Target, uridine kinase from Actinomycetes: MEHPHRVVLLAGPSGSGKSYIAQQTGLPVLCLDDFYKDGDDPTLPQRNGQVDWESPQSWDALTAVETIARLARDGRADVPVYAIGADRRVATRPFDVDGSPLFVAEGIFAAEIVEECRRRGLLAGAYALRRPRGATFLRRLARDLAEQRKAPRVLVRRGVALLRAEPAVLRRQMGLGAEAARAREVLRRVAGLLAGHPHG

Starting nanobody, numbered sequentially along the chain: EVQLVESGGGVVQPGGSLRLSCAASGSSIRNYLLAWYRQAPGKQRELVALILRDGTANSADSVKGRFTISRVNAKDTVYLQMNSLRPEDTALYYCYMRRSYNGRVLQYWGQGTLVTVSS

Here is the predicted structure of the unmutated complex.
């Protein structure tokens, strides 16, 4: 079945510029970080007596896919609002992609839902954003920390993921079906998808 | 009130060039995806070219290599440079802009400017 709206999944580690790139598209942007499980969820993975927020099992993939499916079908859905400081969902808000043939969903776990989104006909594209190396990476990370007014715990969580080897993160994301790409290539692919779509 | 006003349309010979302009008022274009669409008599409206917030642009296959979209955010203006015009490019050309903000989609259309390519 062809849906009137389809998702572009944008994965990548912190410091890769996912949020910035998503915003540069001008498309509706769904933040996948809002789909973390509540901190008291008994299914949360543990490591060394603490919740392992780096594990995909800390994140509610089923609700994310169902939300994307509603957006693809209906052009709107209620989406969770997750408060990192409280480690739980604290509200819902309406999200509307009305009139857009595509929307972007971005987050560090976006690749985890590539195959399910493809199977259900929801997927327009899936990219694993390669971060720049060396000093360029450090400059972008510092700018992101300064520009975002998000809680430090969100940034620390992503900072811990950054301390892990990026090649392993990218290998996993590519193995899940995302294409590795740098920022300019992602924007060119999105512009190409839009240019090829009948619109109005 | 947000408005898009196109200009620059007219009659031109095949092989000629035109530059369309679209001025936005009531809102900055900075955070919008911008596009040109066209509608020929008896046909559906179709995308001609688009340009993302960062300046990344693309165009439909039918005009690729001939039409170039550009944006000047400081003037709140988007342009379409049309070269090597053909009779099949005859259409009403519409300016369009769209953005997403907090799950809302804001979009606006211009009234259109007519381009006629006749031998």
């Amino acid at each position: 079945m062809e849906h009137p709206h389809r998702v572009v999944l944008l994965a990548g580690p912190s410091g890769s510029g996912k949020s910035y790139i998503a915003q540069q598209t001008g498309l509706p942007v769904l933040c996948l970080d809002d789909f973390y499980k509540d901190g008291d969820d008994p299914t949360l993975p543990q490591r060394n007596g603490q919740v392992d927020w780096e594990s995909p099992q800390s994140w509610d993939a089923l609700t994310a896919v169902e939300t994307i499916a509603r957006l693809a079908r209906d052009g709107r859905a209620d989406v969770p609002v997750y408060a990192i400081g409280a480690d739980r969902r604290v509200a819902t808000r309406p999200f509307d992609v009305d009139g857009s043939p595509l929307f972007v969903a971005e987050g560090i776990f976006a690749a985890e839902i590539v195959e399910e989104c493809r199977r259900r006909g929801l997927l327009a594209g899936a990219y694993a954003l390669r971060r720049p190396r060396g000093a360029t990476f450090l400059r972008r990370l510092a700018r992101d920390l300064a520009e975002q007014r998000k809680a430090p715990r969100v940034l620390v969580r992503r900072g811990v993921a950054l301390l892990r080897a990026e090649p392993a993160v990218l290998r996993r994301q590519m193995g899940l079906g995302a294409e590795a790409a740098r920022a300019r290539e992602v924007l060119r692919r999105v512009a190409g998808l839009l240019a090829g779509h009948p619109h109005g | 009130e947000v408005q898009l006003v196109e200009s620059g349309g007219g009659v031109v010979q095949p092989g000629g060039s035109l530059r369309l302009s679209c001025a936005a008022s009531g809102s900055s274009i900075r955070n919008y995806l911008l596009a040109w669409y066209r509608q020929a008599p008896g046909k559906q409206r179709e995308l001609v070219a688009l340009i993302l917030r960062d300046g990344t642009a693309n165009s439909a296959d039918s005009v690729k290599g001939r039409f170039t979209i550009s944006r000047v955010n400081a003037k709140d203006t988007v342009y379409l440079q049309m070269n090597s015009l053909r009779p099949e490019d005859t259409a009403l050309y519409y300016c369009y802009m769209r953005r997403s903000y907090n799950g809302r989609v804001l979009q606006y259309w211009g009234q259109g400017t007519l381009v006629t390519v006749s031998s």

All complexes here are computer models, so every binding outcome is a prediction rather than a measurement.

## Candidate 1

V105I is predicted to make the nanobody bind worse. In CDR3, V105 rests against target P28. Isoleucine keeps that contact and also reaches target D98, so the contacts do not explain the loss.

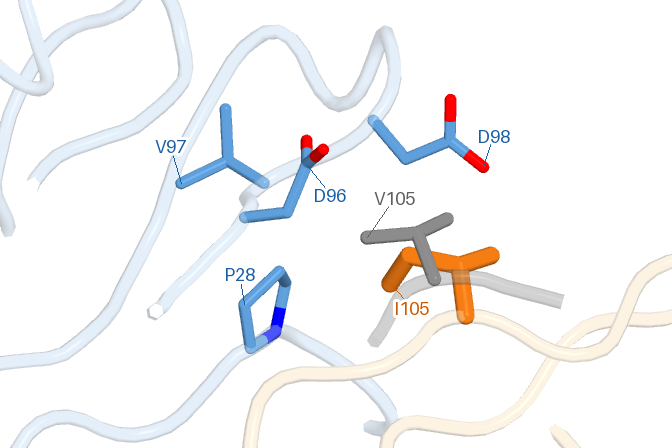
V105I near target P28 and D98, with the old side chain gray, the new one orange and target residues blue. Throughout, dashed lines are the polar contacts of just the one model drawn; the text goes by what most predictions agree on, which may be fewer bonds.

## Candidate 2

The L50W+R53T+N102W variant's predicted affinity sinks far below the incumbent's, and its placement is uncertain. In CDR2, L50 lies against target A191, L194 and A195, while R53 hydrogen-bonds to Q23 and Q24. CDR3's N102 has no stable contact. Tryptophan at 50 may crowd the helix, but the mutations cannot be judged separately.

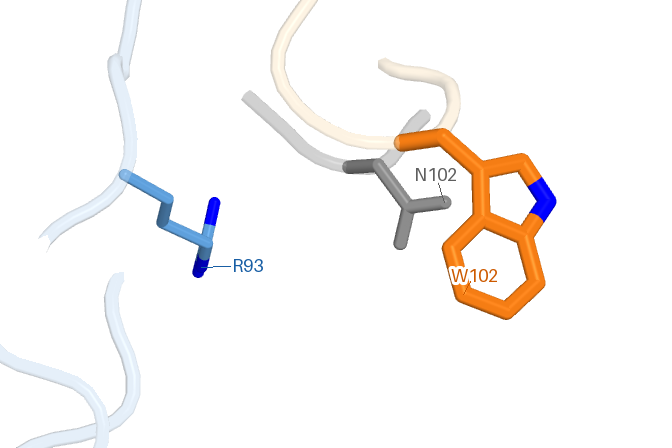
N102W near target R93, overlaid on the incumbent's pose.

## Candidate 3

Y96L+R98H+S100N is expected to make a far inferior binder. Of these CDR3 residues, Y96 has no stable contact, R98 meets target S100, and the binder's own S100 grazes target G26 through V29. The variant has no reliable docking arrangement, leaving the cause open.

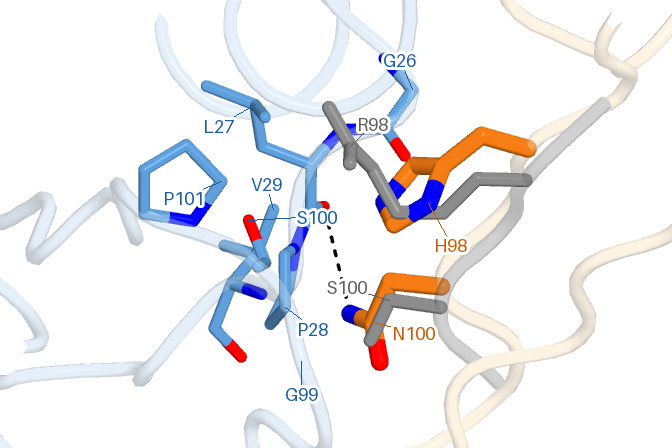
S100N and R98H near target P28, G99 and S100.

## Candidate 4

N58H makes predicted binding much worse. CDR2's N58 sits against target A191 and A195, and with histidine the model finds no dependable pose. A rigid ring plausibly needs more room than this close approach to the helix allows.

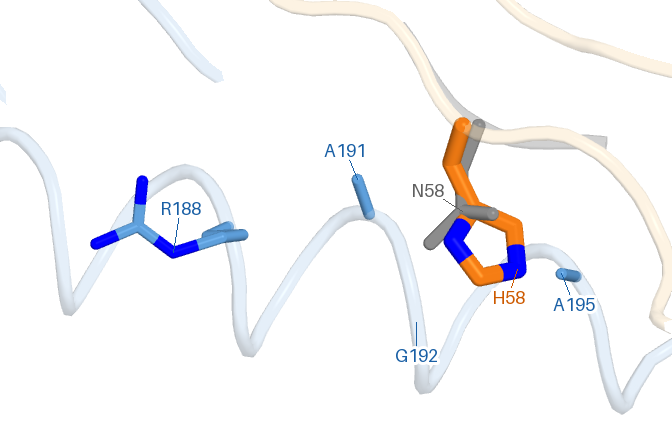
N58H near target A191 and A195.

## Candidate 5

With L52K, modeled affinity falls far below the incumbent's. CDR2's L52 nestles among target T25, L187 and A191, bridging two helices. Lysine leaves the pose uncertain, probably because a charge is costly in this largely nonpolar site.

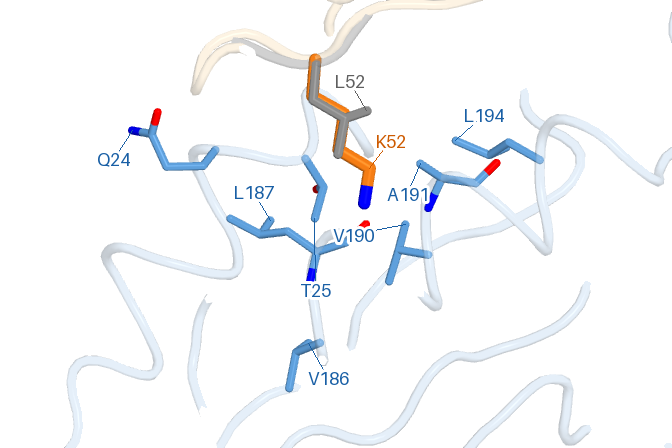
L52K near target T25, L187 and A191, overlaid on the incumbent's pose.

## Candidate 6

L33F+R99A+G103S is predicted to be inferior to the incumbent. The original residues only brush the target: CDR1's L33 at T25, G26 and L194, and CDR3's R99 and G103 at G26 and R93, respectively. The variant cannot be placed reliably, and such faint contacts do not say why.

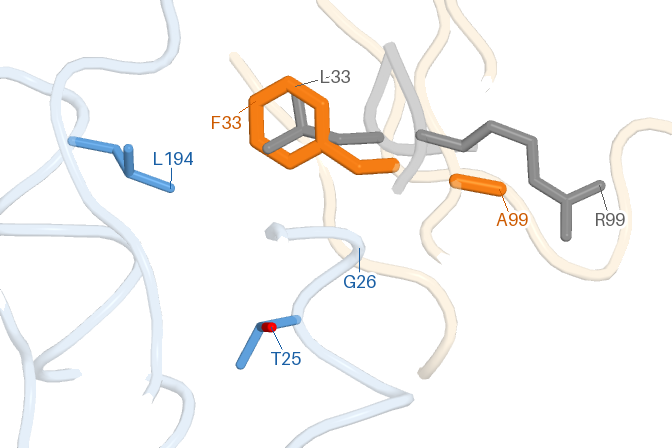
L33F and R99A near target T25, G26 and L194.

## Candidate 7

L52F is expected to make binding much worse. Phenylalanine preserves the nonpolar character of leucine's contact with target T25, L187 and A191, yet no trustworthy pose emerges. Shape apparently matters here as well as hydrophobicity.

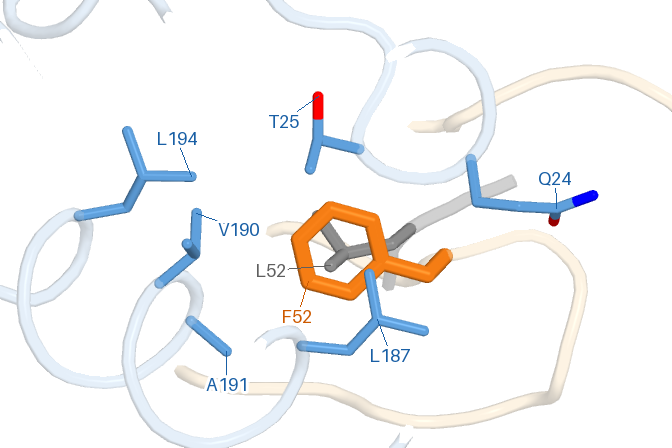
L52F near target T25, L187 and A191.

## Candidate 8

The I29V+N58A+N102G variant's predicted affinity rises far above the incumbent's, and it becomes the new incumbent. Positions 29 (CDR1) and 102 lack stable contacts before and after. A58 keeps target A191 but gives up A195, while the binder's S59 backbone and framework D61 gain hydrogen bonds to target H197. A smaller residue at 58 may let this stretch settle closer, though none of the mutations is tested alone.

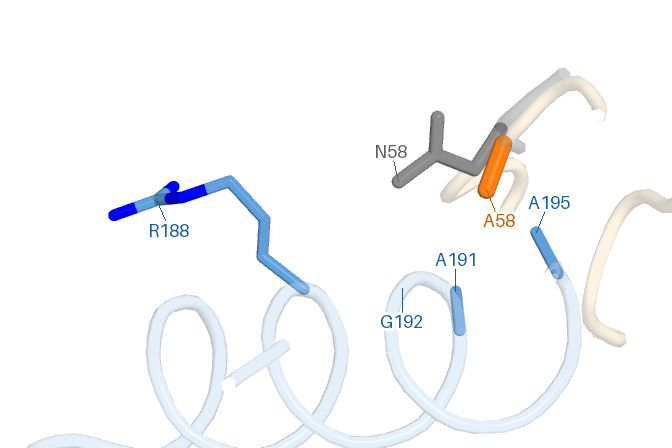
N58A near target A191 and A195.

## Candidate 9

L52W is modeled as far inferior to the incumbent. Replacing leucine with a bulky indole between target T25, L187 and A191 leaves the docking unresolved. As with phenylalanine, the ring is probably too large for the space.

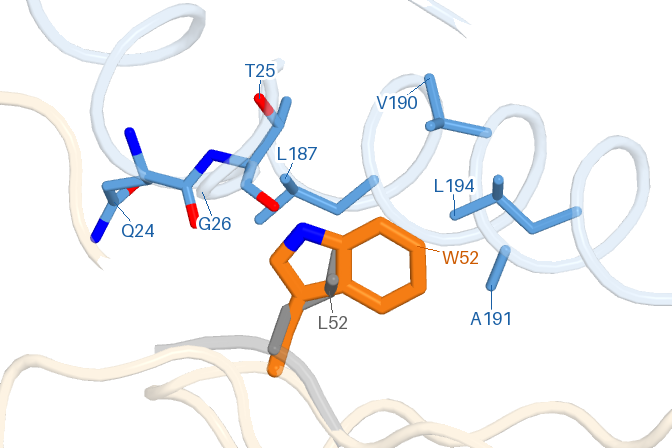
L52W near target T25, L187 and A191.

## Candidate 10

R98K is predicted to make binding much better, and it is carried forward. Arginine only rests against target S100, whereas lysine also hydrogen-bonds to it. Elsewhere, the binder's G103 forms a backbone hydrogen bond with target D96, V105 meets target V97, and D54 meets target Q24. The charge is unchanged, so the slimmer side chain may simply let CDR3 seat better.

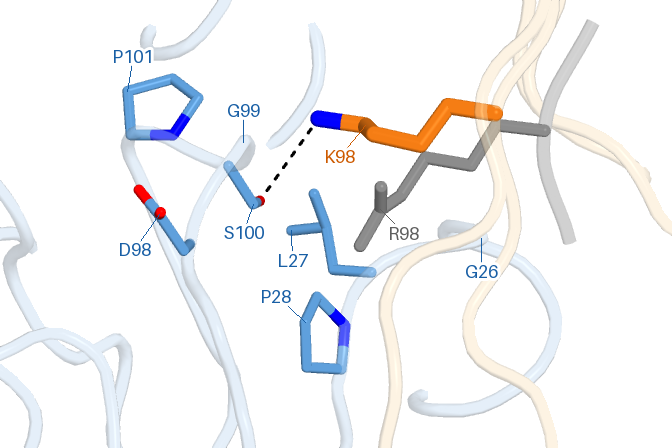
R98K near target P28, G99 and S100.

## Candidate 11

With T56I, computed affinity drops far below the incumbent's. This CDR2 position keeps target L187 and R188 and adds R184, while framework Y37 and L47 reach the target's C-terminal tail. However, L50 loses target A195, and R53 loses both its Q23 contact and its backbone bond to Q24. The larger side chain seems to shift CDR2 away from useful contacts.

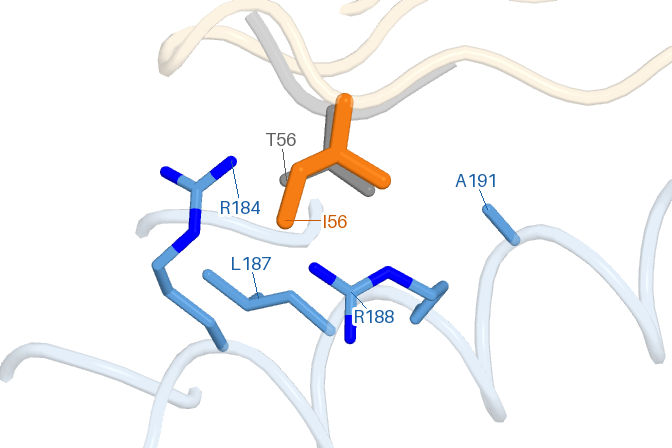
T56I near target R184, L187 and R188.

## Candidate 12

A57S+A58D+K98Q is expected to yield a far inferior binder, and its pose is unreliable. A57 grazes target A191, A58 rests on it, and K98 hydrogen-bonds to target S100. Aspartate against a nonpolar helix face is a plausible liability, though the other mutations may contribute.

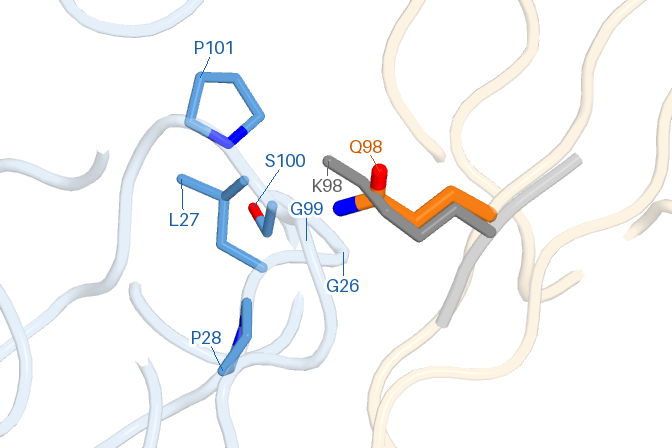
K98Q near target P28, G99 and S100.

## Candidate 13

D54S+T56I+K98F improves predicted binding and becomes the incumbent. In CDR2, S54 gives up aspartate's contact with target L187 but gains a backbone hydrogen bond with Q24, and I56 retains L187 and R188. F98 trades lysine's hydrogen bond for contact across target P28, G99 and S100, a reasonable setting for a flat ring. The binder's Y96 now bonds to the target's G99 backbone, K64 reaches H197 and V105 reaches D96, although R53 loses Q23. T56I is unfavorable alone, so its effect evidently depends on, or is outweighed by, its companions.

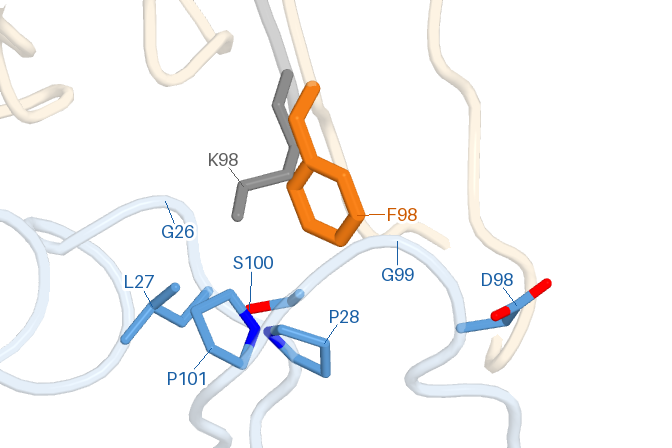
K98F near target P28, G99 and S100.

## Candidate 14

The I56M+G103T+Q107Y variant's predicted affinity stays about level with the incumbent's, and it is not adopted. M56 touches the same target residues as isoleucine. T103 keeps the backbone bond to target D96, adds a bond to the P94 backbone and touches F95. In CDR3, Y107 hydrogen-bonds to target D98, which glutamine only skims. R53 gains a backbone bond to target T25, while K64 loses H197. Extra hydrogen bonds need not pay, since polar groups must shed water to form them.

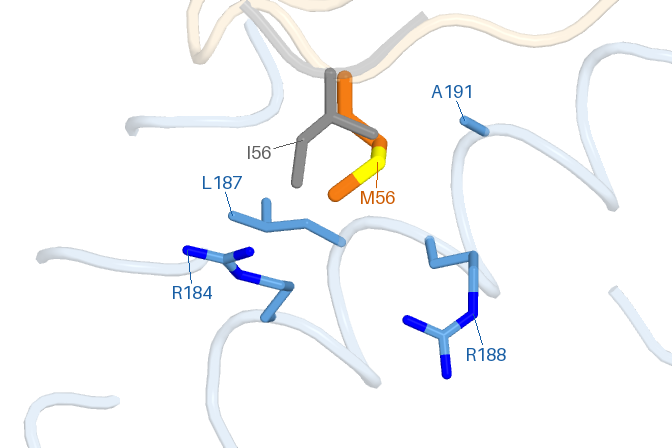
I56M near target L187 and R188.

## Candidate 15

L52F+R53K+F98R is predicted to be far inferior to the incumbent. F52 adds target Q24 and L194 to leucine's contacts, but K53 and S54 lose their backbone-to-backbone bonds with Q24, despite S54 bonding to it in other ways. L50 loses target A195, and R98 leaves the P28, G99 and S100 patch for G26. The ring at 52 may displace CDR2, consistent with L52F alone, though the mutations are confounded here.

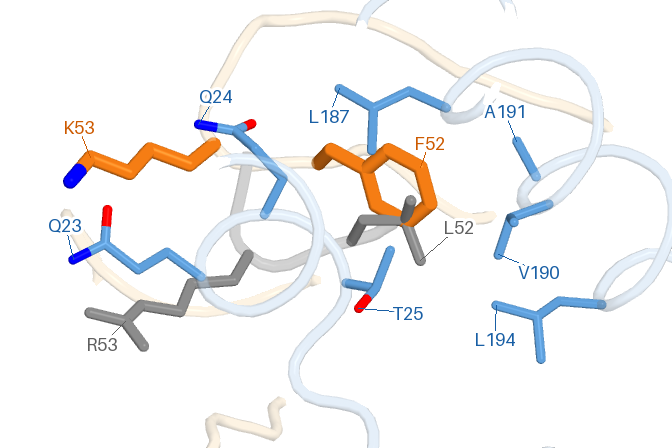
L52F and R53K near target Q24, T25 and L187.

## Candidate 16

L33M+R99Y+V105G makes modeled binding much worse. Positions 33 and 99 remain marginal to the interface. G105 exchanges valine's contacts with target D96 and V97 for a backbone bond to D98, and G102 bonds to target R93. Removing the valine side chain may cost more than these bonds return, and glycine may also loosen the loop.

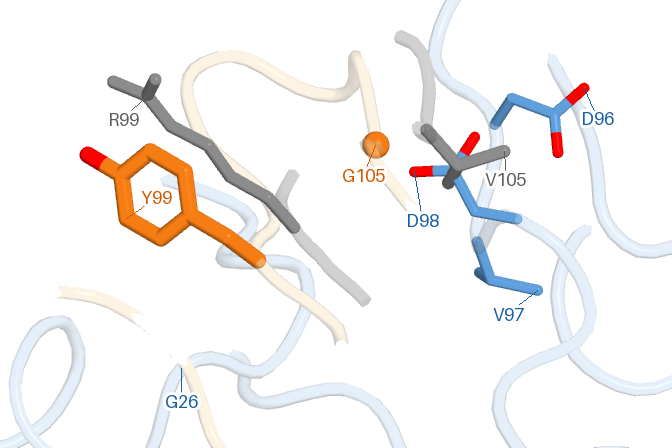
V105G and R99Y near target G26, D96, V97 and D98.

## Candidate 17

With S100A+G103S+Q107R, expected affinity sinks far below the incumbent's. The binder's A100 keeps target P28 and adds a backbone bond to G26, and R107 meets target G99. However, S103 loses glycine's backbone bond to target D96, V105 loses V97, and S54 loses Q24. Threonine preserves the bond at 103 in candidate 14, so having a side chain there cannot by itself explain the loss.

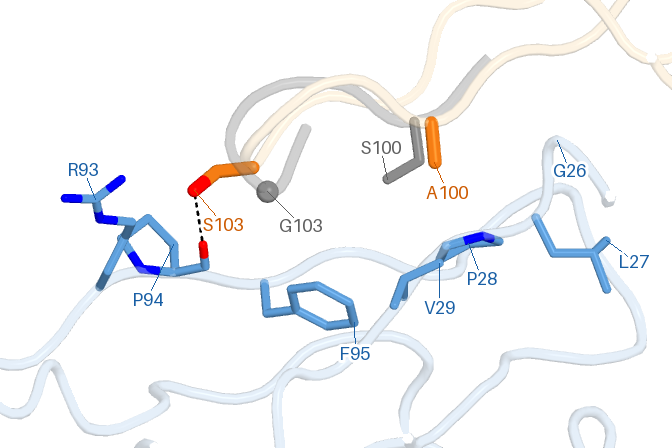
S100A and G103S near target G26, P28, R93 and P94.

## What this target wants

The best design is candidate 13, carrying I29V+D54S+T56I+N58A+R98F+N102G relative to the start. Its modeled interface is confident, and its predicted binding is far better than the starting nanobody's.

Final sequence: EVQLVESGGGVVQPGGSLRLSCAASGSSVRNYLLAWYRQAPGKQRELVALILRSGIAASADSVKGRFTISRVNAKDTVYLQMNSLRPEDTALYYCYMFRSYGGRVLQYWGQGTLVTVSS

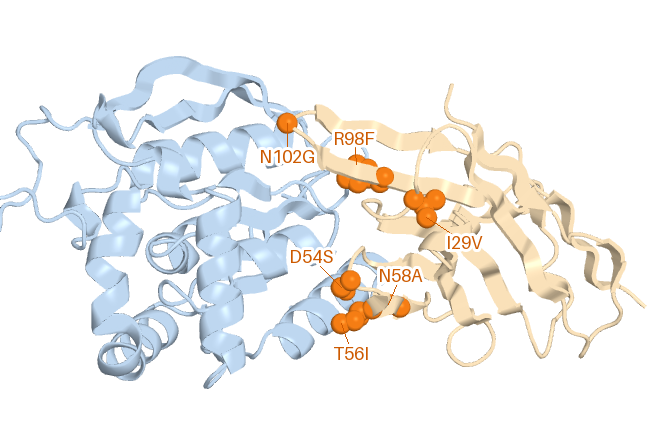
The final complex, with the target pale blue, the binder pale orange and side chains that differ from the start as orange spheres.

The predictions favor a compact, nonpolar surface against the target helix running from L187 to A195, supplied by binder L47, L50, L52 and A58. Position 52 is the clearest case, with leucine preferred over lysine, phenylalanine and tryptophan. At 58, a small residue appears preferable, while histidine and a combination containing aspartate fare poorly. Isoleucine at 56 succeeds only alongside D54S+K98F.

Around that core, the favored design keeps backbone bonds from binder R53 and S54 to target Q24, and polar contacts from S59 and D61 to target H197.

In CDR3, the predictions favor lysine over arginine at 98, or phenylalanine in the final combination, facing the target loop around S100. They also favor valine at 105 against target D96 and V97, and an intact backbone bond from 103 to target D96. They argue against bulk or charge at the helix-facing positions 52 and 58, and against gaining new contacts at the expense of these established ones.